# Substitutions in an antibody Fv directed at D-dopachrome decarboxylase

The target is D-dopachrome decarboxylase from lampreys (Petromyzontidae).

Target sequence: MPFIEIATNLKPETFTESLLKKFAAEAAVALSKPPERINIAVHAGQLLYQALSSAPCVHVKVSAIAVVGSAEQNREHSARLTDFLSTELGLPKDRILLTFHPLESWQVGKMGTVMTFL

Starting Fv, with VH and VL each numbered sequentially: VH: QVQLQESGPGLVKPSETLSVTCTVSGGSSSSSRIEWGWIRQPPGKGLEWIGSIYQGVVTEYNPSLKSRVTISVDTSKNQFSLKLSSVTAADTAVYYCAREEYKVSLSPGPRGHIGFNHWGQGTLVTVSS VL: DIQMTQSPSTLSASVGDSVTITCRASQSVRFKLAWYQQKPGKAPKLLIYKAKYLHSGVPSRFSGSGSGTEFTLTISSLQPDDFATYYCQQSDGDEETFGQGTKLEIK

The predicted pose of the binder on its target:
């Protein structure tokens, strides 16, 4: 059950449903999960400051069970997701930052319970 | 090298379903960003996008054709298929399959290619009236 | 529904000329514009992606510019091989749309 949060100073209208569907497809490939299990939240129009600049940028938080636990995995995730966002948003790759947050099943709530019991 | 080959019926009767299949060889790895497209061109006329499928998952269709068109991918056969129902003479065209395929780079260089960089030679489908 | 309108529909020029083809979108497509070249009996060939970047193997006499709703393809110092039909294509949003084409003919 991956969770992807995007914080950006880009305008909300940049993040169309088509873009979000394609990003979910890319994340599904990267994380080896079904695309319908990718959960995306976009916080657009934010005040962001990166490398002493407020120029357009994107910060991505990827939280998932079992698939973000190593440098080797995360390097591949970072490459794929950065390439997609740079391509689709027209941003230089150094304006896109990611963090990876391993989750345990007991840390993910669903249906009033946790994934441990589902 | 990625190579695309369309296979179609040549002739279809009005009101029937047009089917075209595209077979890919030399194709992608999991590290590639992939979009398939069907584009048609009536004789002597311009290009018309029919529909696309992104990463085998996200499908988009030309709104004017959406009610009659289905596209699908069969990864086990390296095939990309088009079905267009209830055809008329207006559906007579050369049907192209096209593919956007770019490697995801681990190098820090500029990246971000967009566009159909691979095309089949096209197959003519005639709807006889 | 995004409409793409090319102008002119037909353009006559001589070898060595410079020509410009325009593509106008009915609403912003940002930078998501491609240019294709098509010769008779052949499949289209990608020339320019993201409005301004040359695809691999495309001669530098081709250039693209523009953003939003107005885009141009410029061909400097025309060669015999450049007489063909040119299409723009947008890929922003839920659909992809080709322009109607510009036929570049030898004068």

All structures and binding effects described here are predicted by computation, and none is measured.

Step 1. VL E96W replaces a CDR-L3 glutamate that has no stable contact with the target. The substitution is predicted to be strongly damaging, and the starting design remains the parent sequence. The tryptophan only grazes target Lys22, while VH Gln55 loses target Glu26 and VH Arg33 leaves target Thr87. The bulkier ring or the missing charge may disturb neighbouring loops.

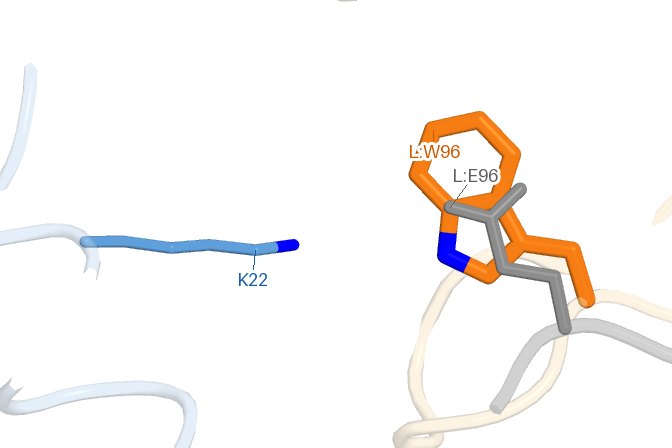
VL E96W near target Lys22, with the old side chain in gray, the new one in orange and target residues in blue. These views use one predicted model apiece and draw its polar contacts as dashes; the text goes by what most predictions agree on, which may be fewer bonds.

Step 2. VH G109S is paired with VL F31Y. The CDR-H3 glycine brushes target Lys93, and the CDR-L1 phenylalanine lies against target Glu88, Leu89 and Gly90. The pair is predicted to be damaging and is discarded. The serine stays peripheral, while the tyrosine exchanges the ring's packing for a hydrogen bond to the backbone of target Thr87. This may be a poor trade, although neither substitution is isolated.

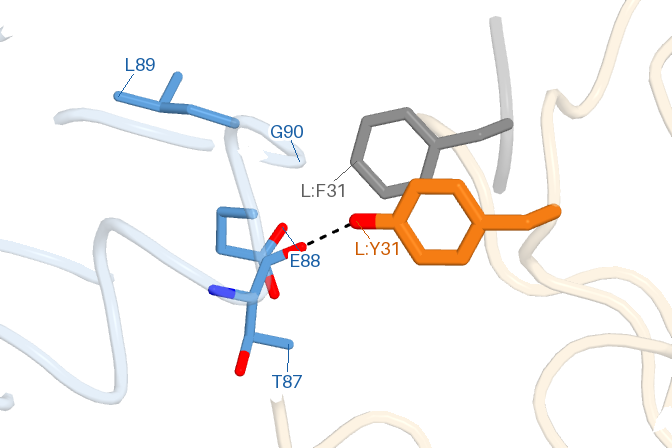
VL F31Y with target Thr87, Glu88, Leu89 and Gly90.

Step 3. VH S107A accompanies VL D92F. The serine lightly touches target Lys93, and the CDR-L3 aspartate has no steady partner. Together they are predicted to be advantageous, and both enter the parent sequence. The alanine remains marginal, but the phenylalanine rests on target Thr14 and Thr16. Covering the threonines' methyl groups with a ring is a plausible source of the gain, though the alanine may contribute.

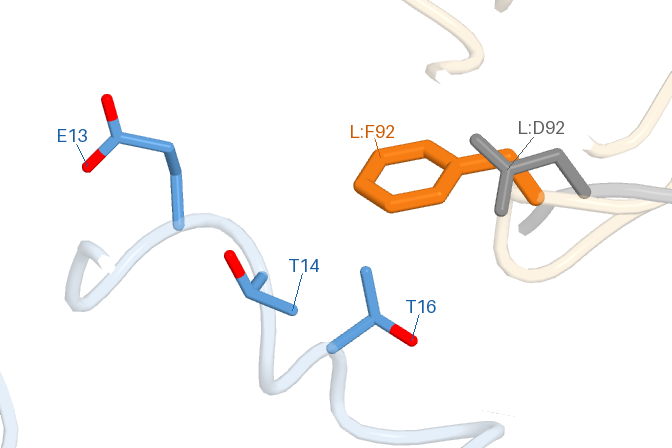
VL D92F with target Glu13, Thr14 and Thr16.

Step 4. VH E35V and VL E96A remove two glutamates near target Lys22, the first forming a salt bridge with it and the second barely reaching it. The predicted effect is damaging, so the parent sequence stands. Neither new side chain holds a target contact, and VH Arg33 moves close to the like charge of target Arg80. Leaving the lysine without its acidic partner probably accounts for part of the loss.

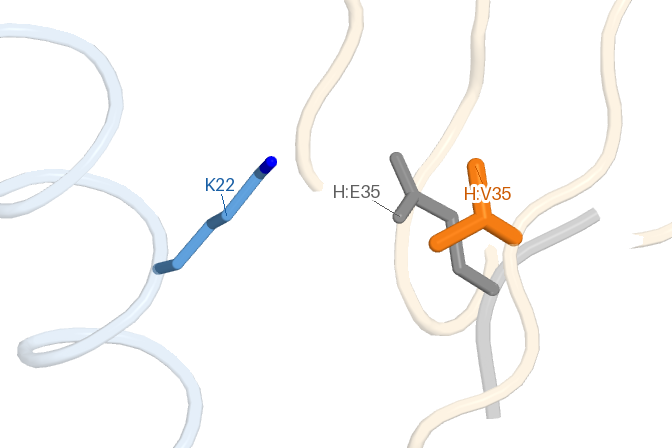
VH E35V with target Lys22.

Step 5. VH V58I comes with VL F92L. The CDR-H2 valine packs against target Lys21, and the phenylalanine covers target Thr14 and Thr16. This combination is predicted to be damaging and is dropped. The isoleucine preserves the valine's contact, whereas the leucine only skims target Thr16, and VL Arg30 loses target Thr14. The missing ring is the likelier cause.

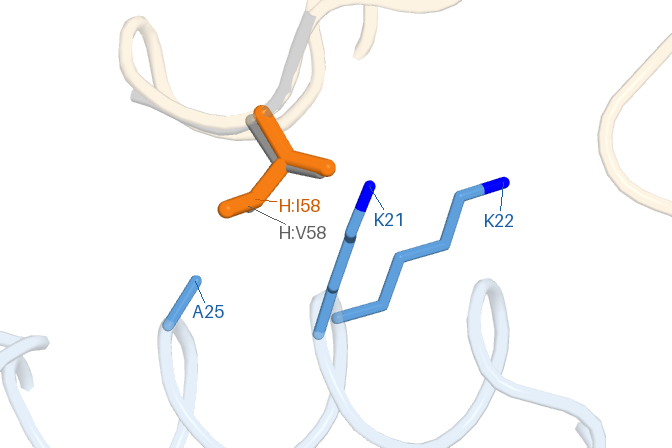
VH V58I with target Lys21, Lys22 and Ala25.

Step 6. In VH S30Y/Y54N, the serine's backbone initially hydrogen-bonds to target Arg80. The CDR-H2 tyrosine lies along target Lys22, Ala25 and Glu26 and hydrogen-bonds to the last. A strongly damaging effect is predicted, and neither substitution is kept. The variant cannot be placed on the target reliably, so its contacts are unknown. Asparagine probably cannot cover this helical surface as tyrosine does, but added bulk at VH position 30 could also interfere.

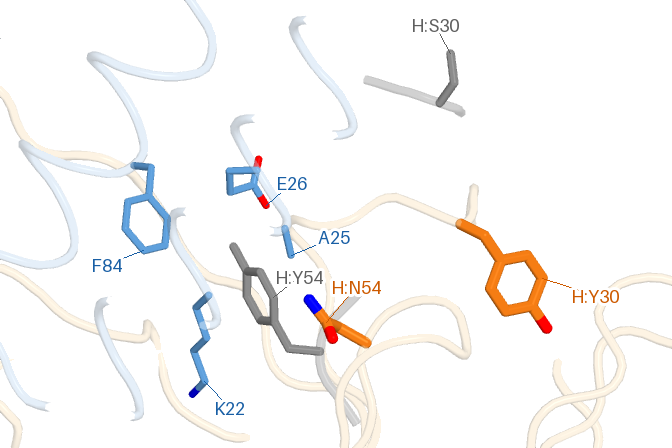
VH S30Y/Y54N laid onto the parent's pose, with target Lys22, Ala25, Glu26 and Phe84.

Step 7. VL F31Y/K32E alters adjacent CDR-L1 residues. The phenylalanine sits on target Leu89 and Gly90, while the lysine engages target Glu88 through packing, a salt bridge and a hydrogen bond to its backbone. The double substitution is predicted to be severely damaging and is rejected. The tyrosine finds no stable partner, and the glutamate just touches target Thr87. Putting an acid where a base paired with target Glu88 probably compounds the lost ring packing.

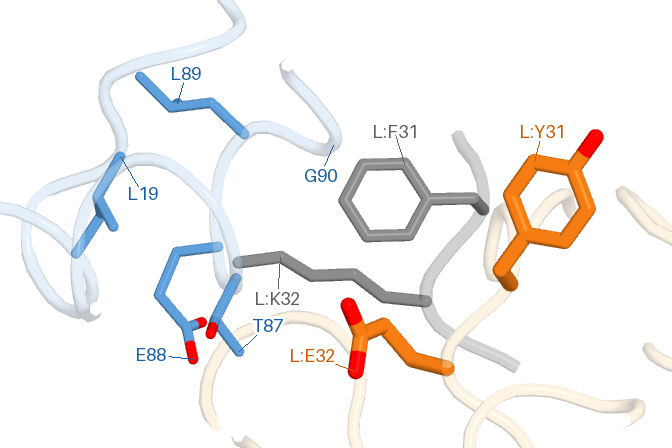
VL F31Y/K32E with target Leu19, Thr87, Glu88, Leu89 and Gly90.

Step 8. VL F92I changes only the ring that covers target Thr14 and Thr16. It is predicted to be damaging, and the phenylalanine stays. Isoleucine makes no lasting contact, and the salt bridge to target Lys22 passes from VH Glu35 to VH Glu60. Taken with step 5, this suggests that the threonine patch needs the reach and flat face of a ring, beyond hydrophobicity alone.

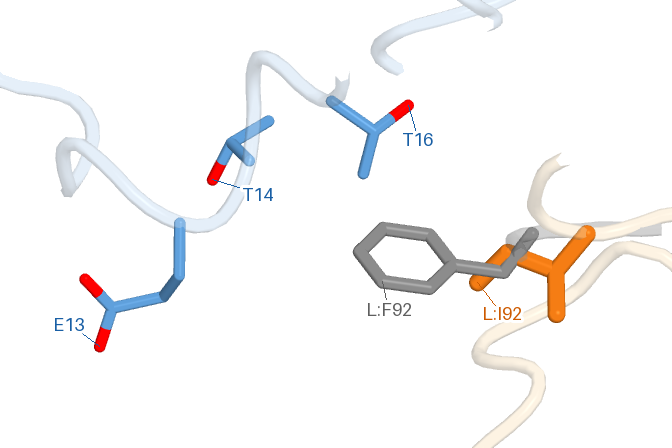
VL F92I with target Glu13, Thr14 and Thr16.

Step 9. VH I114L exchanges a CDR-H3 residue that packs against target Thr87 for its isomer. The exchange is predicted to be advantageous and joins the parent sequence. Leucine keeps the same contact. Elsewhere, VH Gln55 regains a hydrogen bond to target Glu26, and VH Ser30 loses its bond to target Arg80. Branching farther from the backbone may fit better, but the contacts offer no clear explanation.

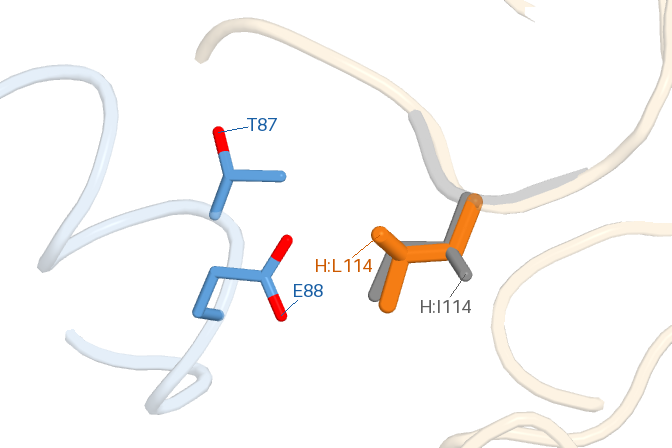
VH I114L with target Thr87 and Glu88.

Step 10. VH Y102H/V104I modifies CDR-H3, where the tyrosine hydrogen-bonds to target Thr87 and the valine lies against target Arg80 and Asp83. The prediction is advantageous, and both substitutions are carried forward. Histidine packs against and hydrogen-bonds to target Asp83, and the larger isoleucine also reaches target Ala79. Farther along, VH Pro108 forms a backbone-to-backbone hydrogen bond with target Lys93, and VH Pro110 settles on target Gly90 and Leu91. The pair appears to seat the loop more fully along the helix and the segment after it, though their shares cannot be separated.

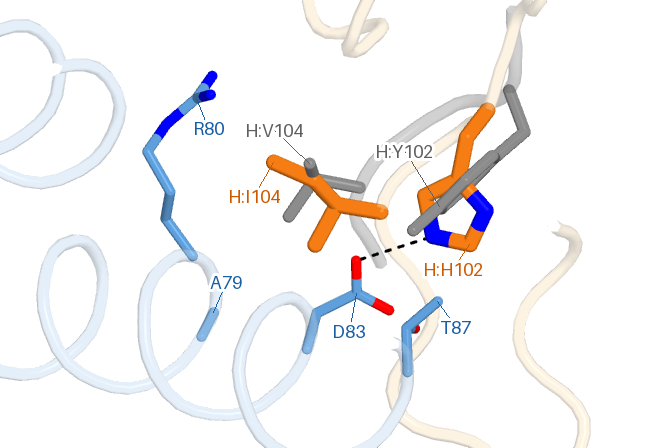
VH Y102H/V104I with target Ala79, Arg80, Asp83 and Thr87.

Step 11. VL K32L/D94G removes the lysine paired with target Glu88 and an aspartate that hydrogen-bonds to the backbone of target Ser18, close to the like charge of target Glu17. The result is predicted to be strongly damaging, leaving the parent sequence unchanged. Leucine has no steady contact, and glycine scarcely meets target Ser18. The Fv shifts, loosening the hold of VH Tyr54 and VH Gln55 on target Glu26. The lost polar anchors seem to outweigh any relief from repulsion.

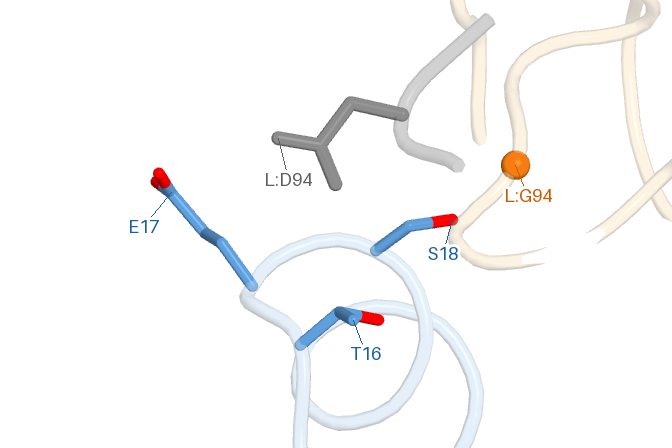
VL D94G with target Thr16, Glu17 and Ser18.

Step 12. VH I104T/P110L replaces the isoleucine spanning target Ala79, Arg80 and Asp83 and the proline on target Gly90 and Leu91. These substitutions are predicted to be damaging and are set aside. Threonine retains only target Asp83, and leucine makes no stable contact. A smaller, more polar residue probably covers the helix less well, and removing proline may also relax the loop's shape.

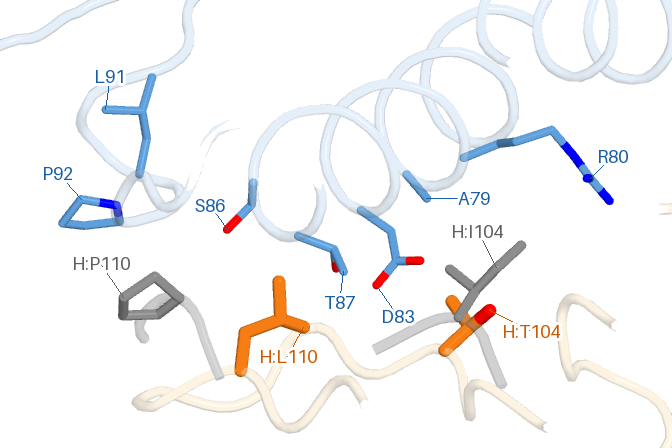
VH I104T/P110L with target Ala79, Arg80, Asp83, Ser86, Thr87, Leu91 and Pro92.

Step 13. VH S31R/R33Y acts on CDR-H1. The serine grazes target Arg80, while the arginine packs against target Glu26 and Phe84, forms a salt bridge with target Asp83 and hydrogen-bonds to target Thr87. A damaging outcome is predicted, and the pair is not adopted. The new arginine pairs with target Glu76, but the tyrosine offers only packing on target Glu26 and Thr87. Backbone hydrogen bonds from VH residues 107–109 to target Lys93 disappear. The new salt bridge apparently does not compensate.

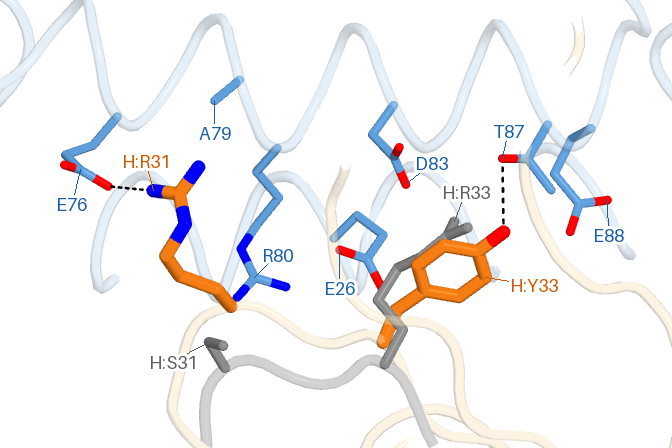
VH S31R/R33Y with target Glu26, Glu76, Ala79, Arg80, Asp83, Thr87 and Glu88.

Step 14. VH R33N and VL D94E replace the same arginine, paired with target Asp83, and the aspartate bonded to the backbone of target Ser18. The variant is predicted to be severely damaging and is discarded. Asparagine barely reaches target Glu26, Asp83 and Phe84, and the CDR-H3 bonds to target Lys93 again break. Glutamate packs against target Ser18 without the hydrogen bond and remains near target Glu17. Both changes plausibly contribute.

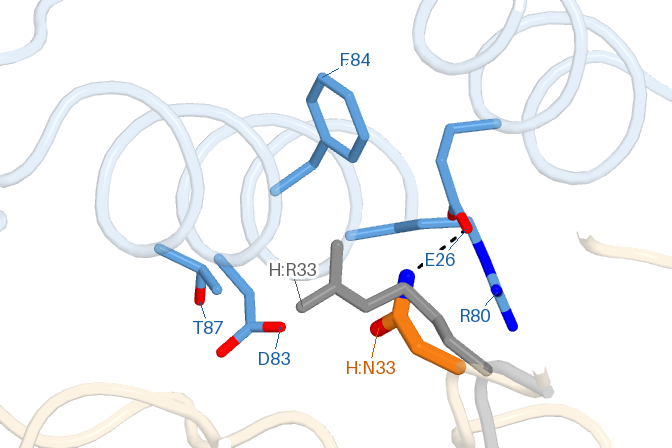
VH R33N with target Glu26, Arg80, Asp83, Phe84 and Thr87.

Step 15. VH R33K keeps the positive charge of the residue lying among target Glu26, Asp83, Phe84 and Thr87. It is predicted to be damaging, so arginine is retained. Lysine only brushes target Thr87, and VH Pro108 and VH Gly109 lose their bonds to target Lys93. Charge alone appears insufficient. With steps 13 and 14, this suggests that arginine's long, flat-ended side chain is needed to combine packing with polar bonding.

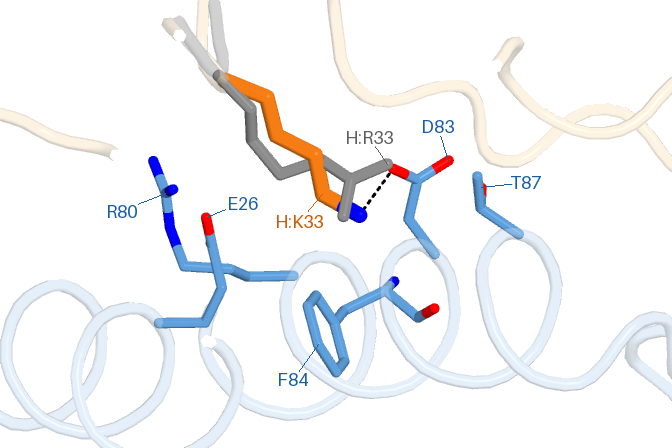
VH R33K with target Glu26, Arg80, Asp83, Phe84 and Thr87.

The best design is the parent sequence established in step 10, carrying VH Y102H/V104I/S107A/I114L and VL D92F. It is predicted to be a large improvement on the start, with a confidently modelled interface.

Final sequence: VH: QVQLQESGPGLVKPSETLSVTCTVSGGSSSSSRIEWGWIRQPPGKGLEWIGSIYQGVVTEYNPSLKSRVTISVDTSKNQFSLKLSSVTAADTAVYYCAREEHKISLAPGPRGHLGFNHWGQGTLVTVSS VL: DIQMTQSPSTLSASVGDSVTITCRASQSVRFKLAWYQQKPGKAPKLLIYKAKYLHSGVPSRFSGSGSGTEFTLTISSLQPDDFATYYCQQSFGDEETFGQGTKLEIK

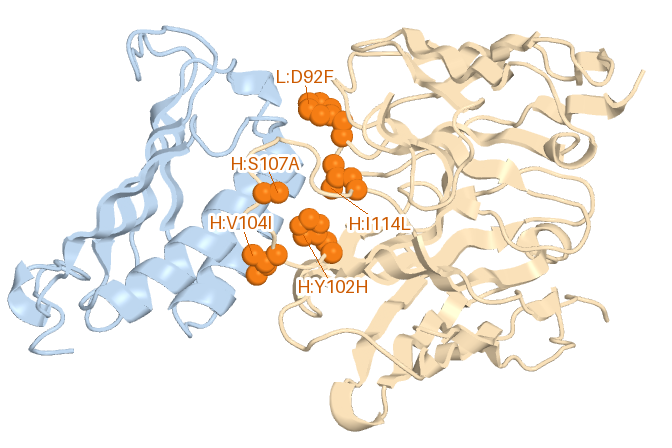
The final complex, with the target in pale blue, the Fv in pale orange and side chains that differ from the start as orange spheres.

The predictions favor a binder that spans two helical stretches of the target. On the stretch from Ala79 to Leu89, they favor arginine at VH 33 for target Asp83 and Thr87, and lysine at VL 32 for target Glu88. Histidine at VH 102, isoleucine at VH 104 and leucine at VH 114 pack along this helix. VL Phe31 and VH Pro110 cover its end and the following loop, where the CDR-H3 backbone bonds to target Lys93.

On the other stretch, the favored partners are tyrosine at VH 54 across target Lys22, Ala25 and Glu26, glutamate at VH 35 for target Lys22, and aspartate at VL 94 for the backbone of target Ser18. The nearby target Thr14 and Thr16 are best served by phenylalanine at VL 92.

Single substitutions argue against tryptophan at VL 96, isoleucine at VL 92 and lysine at VH 33. Less directly, because the evidence comes from pairs, the predictions disfavor removing the charged anchors, shrinking VH Tyr54 or VH Ile104, replacing VH Pro110, and adding a hydroxyl to VL Phe31.